# Nanobody recognition of the Frv operon regulatory protein

Target, the Frv operon regulatory protein of Enterobacteriaceae (possibly a single domain): MLNERQLKIVDLLEQQPRTPGELAQQTGVSGRTILRDIDYLNFTLNGKARISASGSAGYQLEIFERRSFFSCCKSTITTIGCWHCYY

Starting nanobody, numbered sequentially along the chain: QVKLQQSGGGLVQPGGSLRLSCAASESLSDDYDMGWYRQAPGNQRELVATIYFGGNTQYADSVKGRFTISRDNAKNTVYLQMNNLEPGDTAVYYCNLITADDDGGAYEYWGQGTQVTVSS

In silico complex, binder last:
Amino acid sequence: MLNERQLKIVDLLEQQPRTPGELAQQTGVSGRTILRDIDYLNFTLNGKARISASGSAGYQLEIFERRSFFSCCKSTITTIGCWHCYY
Amino acid sequence: QVKLQQSGGGLVQPGGSLRLSCAASESLSDDYDMGWYRQAPGNQRELVATIYFGGNTQYADSVKGRFTISRDNAKNTVYLQMNNLEPGDTAVYYCNLITADDDGGAYEYWGQGTQVTVSS
Repeated sequence: MLNERQLKIVDLLEQQPRTPGELAQQTGVSGRTILRDIDYLNFTLNGKARISASGSAGYQLEIFERRSFFSCCKSTITTIGCWHCYY
Repeated sequence: QVKLQQSGGGLVQPGGSLRLSCAASESLSDDYDMGWYRQAPGNQRELVATIYFGGNTQYADSVKGRFTISRDNAKNTVYLQMNNLEPGDTAVYYCNLITADDDGGAYEYWGQGTQVTVSS
């Protein structure tokens, strides 16, 4: 499924559009890694959401089906260690 | 700026094959994804396959084992070989390119679309 970095990318894009540089800085990886994460996210979210490129604003998240998106990306509750949802 | 020119497509019987082509107007030297989407009437567009400049590929589950994405870097062209076509593959197919620009942006380009019809 999505790793911790990829879940953070989704959370950041849900807040607002973000440039590749902003995502790289916030996640501590290269711009090339961000591009590959965006590709993987678009496959994983296929039919539920899509990350598009919107020029100078950077990447933008569009959600088509919120329940499925929530199940994929927001249903991260575990017994321990769910940093994304409950820190 | 970058233009994506598609070719191929058409009408084919179930079980048949088609190959789609997508040529970029410029040499693409930065890291990027090129890929294919498809959209049937009344549906959302669906990501079908992608390929990196370095050759790594990914496929939607619905087409794995039947479709193959490949590229010819000398021609700046990406291909989608579609085998064992089914009526459910009927759609307009769009070539897509996403790049990340070091000066702060992310850019997306689309081909003009190519109709694929699988009909008995």

Every structure and binding outcome described here was computed, not measured.

## 1. Tyr107→Arg

The first candidate carried Tyr107→Arg in the nanobody's CDR3, and its predicted affinity fell far below that of the running best, the starting design. Tyr107 had packed on target Gly55, whereas the arginine variant found no reliable binding pose. Glycine leaves the backbone exposed, and a flat ring may cover it better than a flexible, charged chain.

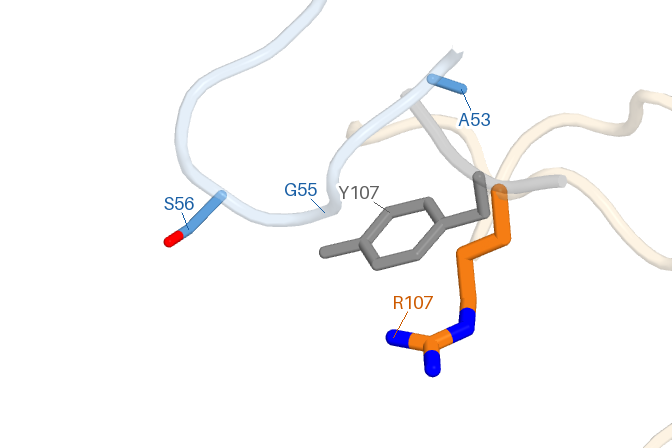
Tyr107→Arg laid onto the earlier pose near target Ala53, Gly55 and Ser56, with the old side chain gray, the new one orange and target residues blue. Each close-up shows one of several predicted models, with close polar atoms joined by dashes; the text follows the consensus of the predictions, so the two can differ.

## 2. Glu108→Pro

With Glu108→Pro in CDR3, the modelled interface was likely far worse than that of the running best. Glu108 had formed a salt bridge with target Arg50 and rested against Ser52 and Ala53 in the target's strands. The variant could not be placed with confidence. Proline removes the charge and restricts the backbone, and either effect could have been responsible.

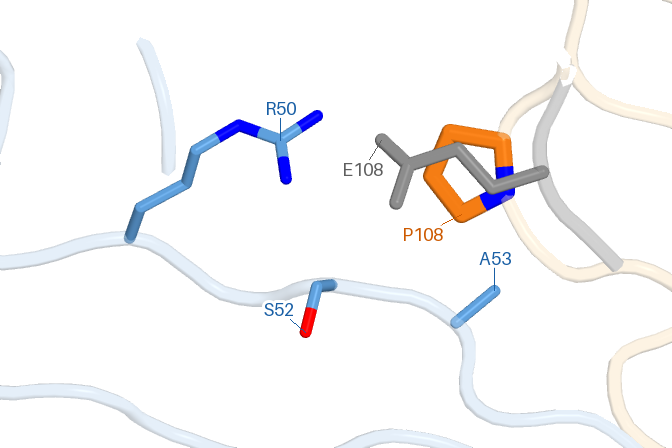
Glu108→Pro laid onto the earlier pose beside target Arg50, Ser52 and Ala53.

## 3. Tyr107→Leu

For the Tyr107→Leu candidate, predicted binding deteriorated sharply. No dependable pose emerged to replace the one with tyrosine against target Gly55. Leucine is neutral, so arginine's charge could not explain both results at this position. The common loss was the phenolic side chain, which may have suited the flat target surface or supported CDR3 itself.

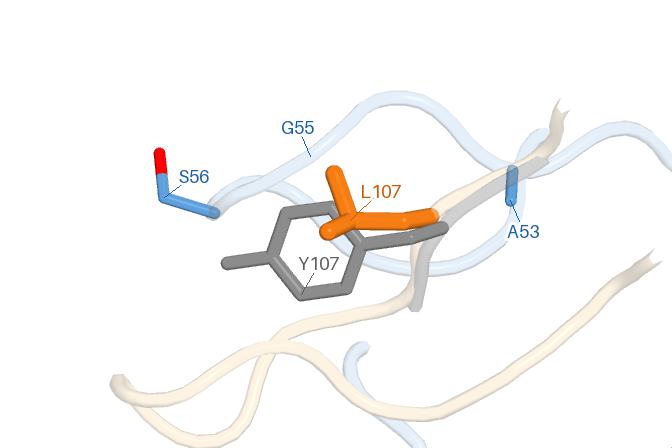
Tyr107→Leu near target Ala53, Gly55 and Ser56.

## 4. Ala106→Leu

Ala106→Leu, also in CDR3, brought a large decline in predicted affinity. Ala106 had nestled among target Pro20, Ala53, Gly58 and Tyr59, with a backbone-to-backbone hydrogen bond to Gly55. The leucine variant had no convincing pose. Such a bond requires the two chains to approach closely, and a side chain larger than methyl probably held them apart.

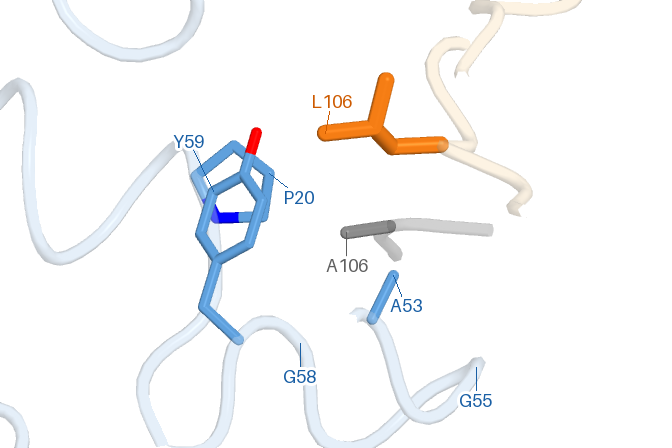
Ala106→Leu laid onto the earlier pose among target Pro20, Ala53, Gly55, Gly58 and Tyr59.

## 5. Gly105→Val

After Gly105→Val in CDR3, the computed interface was likely much poorer than that of the running best. Gly105 had only grazed target Pro20, Gly55 and Ser56, yet valine left the binding pose unresolved. Those faint contacts explain little. Valine's branching next to the backbone may have crowded the site or distorted the loop leading into Ala106.

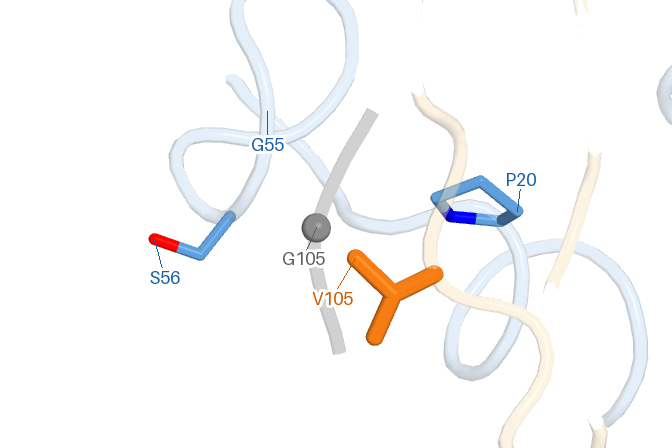
Gly105→Val near target Pro20, Gly55 and Ser56.

## 6. Tyr59→Phe and Ala106→Asp

This candidate combined Tyr59→Phe in the binder's CDR2 with Ala106→Asp, and predicted binding worsened greatly, with no trustworthy pose. Binder Tyr59 had merely brushed target Phe43, while Ala106 had filled the snug site beside target Pro20. Aspartate is larger than alanine and costly to bury, making it the more plausible cause, although the edits were not separated.

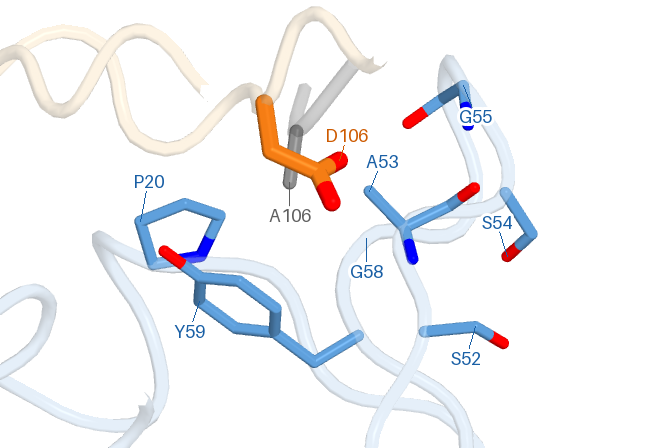
Ala106→Asp laid onto the earlier pose near target Pro20, Ala53, Gly55, Gly58 and Tyr59.

## 7. Gly104→Pro

Predicted affinity dropped steeply with Gly104→Pro in CDR3. The glycine had made only glancing contact with target Thr19 and Pro20, so lost packing hardly accounts for the absence of a reliable pose. Glycine can adopt backbone angles that other residues resist, and the loop may have needed that freedom.

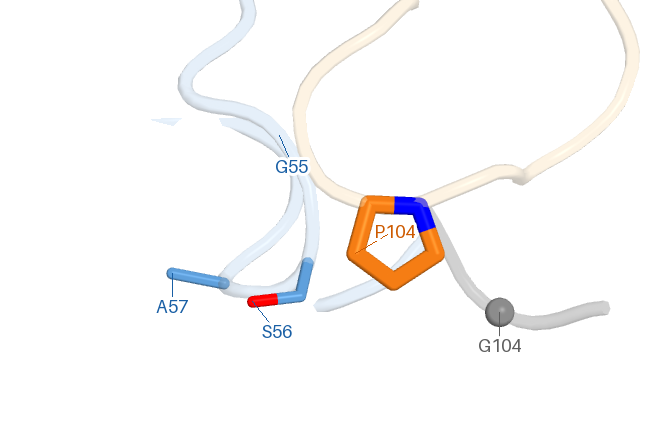
Gly104→Pro laid onto the earlier pose near target Gly55, Ser56 and Ala57.

## 8. Ala106→Leu and Glu108→Ala

With Ala106→Leu and Glu108→Ala together, the modelled interface was likely far inferior to that of the running best, and no pose could be assigned confidently. The pair enlarged the residue beside target Pro20 and removed the carboxylate that had paired with target Arg50. Leu106 had already been very unfavorable alone, so the separate cost of Ala108 remained unknown.

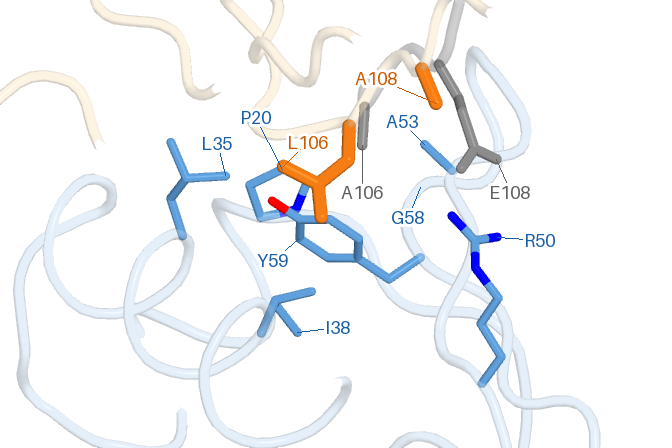
Ala106→Leu and Glu108→Ala laid onto the earlier pose, with target Pro20, Leu35, Arg50, Ala53 and Tyr59 among the residues drawn.

## 9. Asp33→Asn

For Asp33→Asn in CDR1, binding was predicted to weaken. Asp33 had pressed against Asp39 in a target helix, placing two negative charges close together. Asparagine removed that repulsion, but the nanobody adopted a different pose, in which Asn33 only skimmed target Leu35 and Tyr59. Neutralizing the charge was evidently not enough, perhaps because the polar amide gained little packing in return.

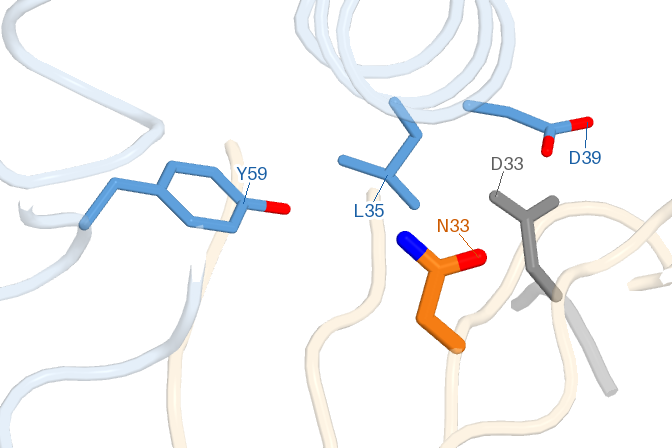
Asp33→Asn near target Leu35, Asp39 and Tyr59.

## 10. Gly54→Asp and Gly105→Ser

Gly54→Asp in CDR2 and Gly105→Ser in CDR3 together improved predicted affinity, and this candidate became the running best. Binder Gly54 had lacked a steady contact, whereas Asp54 formed a salt bridge with target Arg36. Ser105 turned glycine's light touch into packing on target Gly55, apparently fitting where branched valine had not.

Elsewhere, binder Tyr32 gained packing on target Leu35 and binder Gln58 on target Tyr40, while binder Glu108 lost its packing on target Ala53. Both edits were carried forward, and neither could be credited alone.

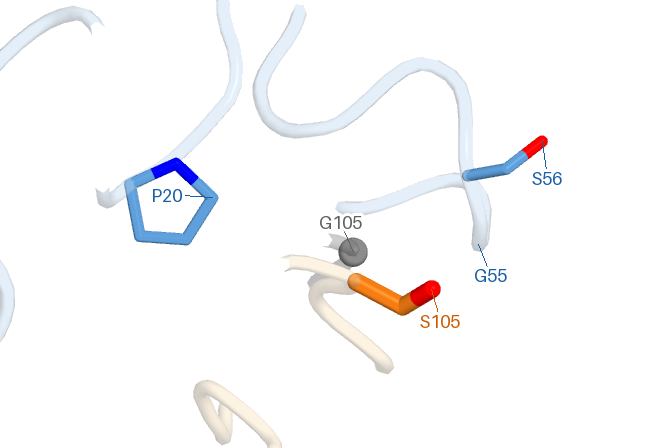
Gly105→Ser near target Pro20, Gly55 and Ser56.

## 11. Tyr32→Met and Ala100→Asn

With Tyr32→Met in CDR1 and Ala100→Asn in CDR3, the computed interface was likely far worse than that of the new running best. Tyr32 had leaned on target Leu35 and Ala100 on target Pro20, but the variant yielded no credible pose. Exchanging a rigid ring for a flexible chain, or a methyl for a bulkier amide, could have disturbed these nonpolar contacts or the loops behind them.

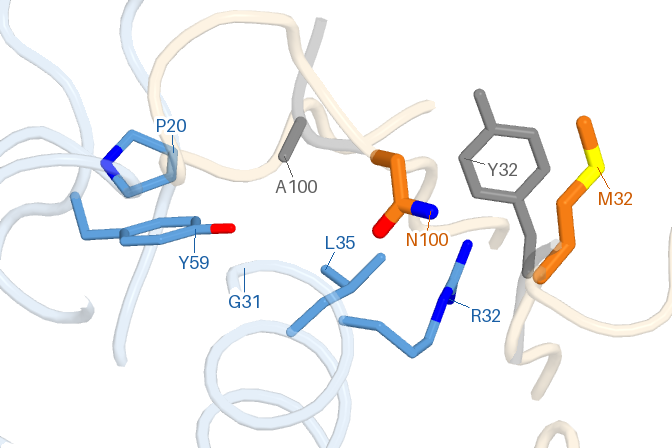
Tyr32→Met and Ala100→Asn laid onto the earlier pose near target Pro20, Gly31, Arg32, Leu35 and Tyr59.

## 12. Phe53→Tyr and Gly104→His

For the candidate with Phe53→Tyr in CDR2 and Gly104→His, predicted binding deteriorated severely, and the pose became uncertain. Phe53 had lain against target Arg32, and Gly104 at the fringe of target Thr19 and Pro20. Tyrosine keeps the aromatic ring, so suspicion fell more on the loss of glycine, as with Pro104. An effect of the added hydroxyl could not be excluded.

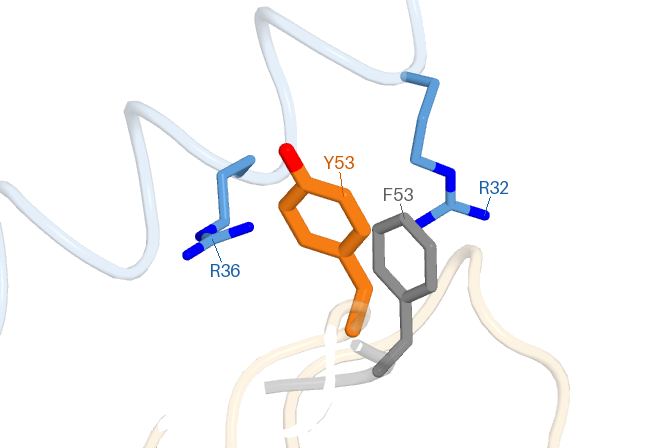
Phe53→Tyr laid onto the earlier pose beside target Arg32 and Arg36.

## 13. Asp33→Leu

Asp33→Leu raised predicted affinity above that of the running best and was carried forward. Leucine removed the like-charge pairing with target Asp39 while packing on both Asp39 and Leu35. Binder Thr50 gained packing and a hydrogen bond with target Asp39, and binder Leu47 reached target Asn42. Packing was lost between binder Tyr32, Gln58 and Ala100 and target Leu35, Tyr40 and Pro20, respectively.

Asparagine had also removed the charge, though in the starting design. The contrast suggested that this position rewarded a nonpolar surface against target Leu35, beyond relief from repulsion.

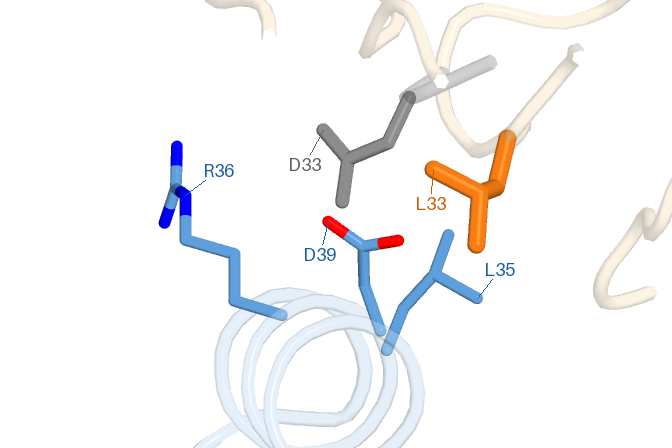
Asp33→Leu beside target Leu35, Arg36 and Asp39.

## 14. Asp54→Ser and Gly104→Tyr

After Asp54→Ser and Gly104→Tyr, the modelled interface was likely much worse than that of the running best, and no secure pose was found. Serine gave up the charge that had paired with target Arg36. Tyrosine put a large ring where glycine had just grazed target Thr19, Pro20 and Gly21. Every replacement of Gly104 had accompanied a large decline, so this pair did not establish the salt bridge's worth.

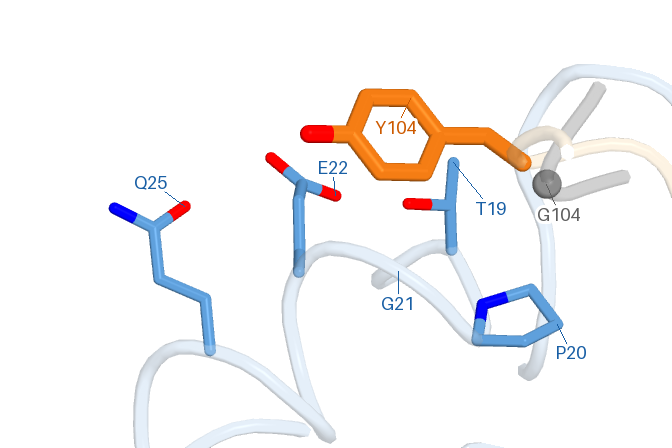
Gly104→Tyr laid onto the earlier pose near target Thr19, Pro20, Gly21, Glu22 and Gln25.

## 15. Asn56→Glu and Ala100→Ser

With Asn56→Glu in CDR2 and Ala100→Ser, predicted binding remained about the same, and neither edit was retained. Asn56 had made no lasting contact, while Glu56 formed a salt bridge with target Arg36. Ser100, like alanine, only brushed target Pro20 and Tyr59. Because binder Asp54 already engaged that arginine in the running best, a second carboxylate may have had little to add.

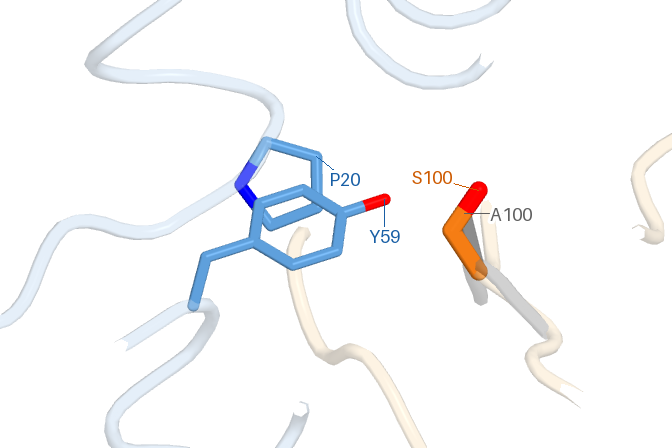
Ala100→Ser near target Pro20 and Tyr59.

## 16. Gln58→Met and Asp102→Gly

Gln58→Met in CDR2 with Asp102→Gly in CDR3 produced no clear change in predicted affinity, and the running best stood. Gln58 had packed on target Phe43, and the less polar methionine covered Tyr40 as well. Asp102 had lacked a steady partner, whereas Gly102 lightly touched target Pro20, and neighboring binder Asp103 gained a backbone hydrogen bond with target Gly21. The added contacts brought no net benefit, possibly because a more flexible loop offset them.

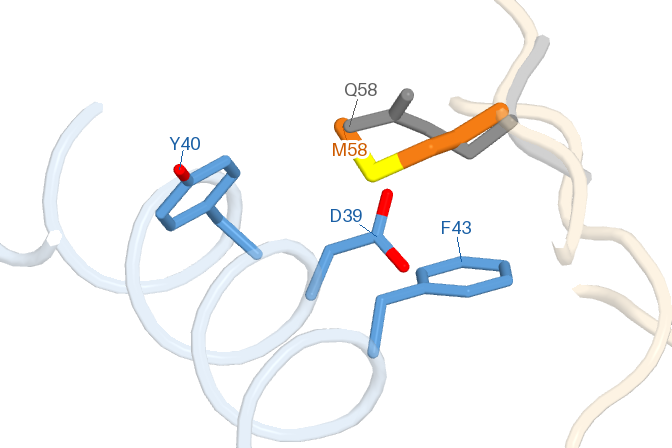
Gln58→Met beside target Asp39, Tyr40 and Phe43.

## The resulting design

The best design was candidate 13, carrying Asp33→Leu, Gly54→Asp and Gly105→Ser. Its interface was modelled with confidence, and its predicted binding was far better than that of the starting nanobody.

Final sequence: QVKLQQSGGGLVQPGGSLRLSCAASESLSDDYLMGWYRQAPGNQRELVATIYFDGNTQYADSVKGRFTISRDNAKNTVYLQMNNLEPGDTAVYYCNLITADDDGSAYEYWGQGTQVTVSS

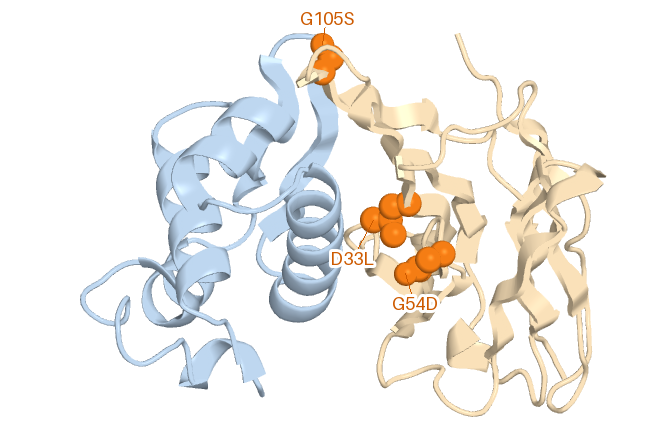
The final complex, with the target pale blue, the binder pale orange and the side chains that differ from the start as orange spheres.

## What the target wants from a binder

Along the target's strands, the predictions favored a closely fitted CDR3. Binder position 106 suited alanine, small enough to sit by target Pro20, Gly58 and Tyr59 while its backbone bonded to target Ser54 and Gly55. Position 107 suited tyrosine against target Gly55, and position 108 glutamate opposite target Arg50. Leading into this stretch, the favored residues were glycine at 104 and a small one, glycine or serine, at 105.

On the helical face, the predictions favored nonpolar leucine at binder position 33, against target Leu35 and Asp39, with binder Thr50 supplying a neutral hydrogen-bond partner for Asp39. The target's arginines met acidic and aromatic side chains: binder Asp31 and Phe53 at Arg32, and binder Asp54 and Tyr52 at Arg36. The framework also took part, with binder Tyr37 and Trp110 on target Arg50, Leu47 on target Asn42 and Phe43, and Gln44 on target Phe64. Apart from Leu33, none of these residues was tested by a single edit.

The predictions argued against bulk at binder positions 105 and 106, proline at 104 or 108, giving up the ring at 107, and aspartate or asparagine at 33. A second acid near target Arg36 and wider packing near target Tyr40, each tried alongside another edit, offered no predicted gain.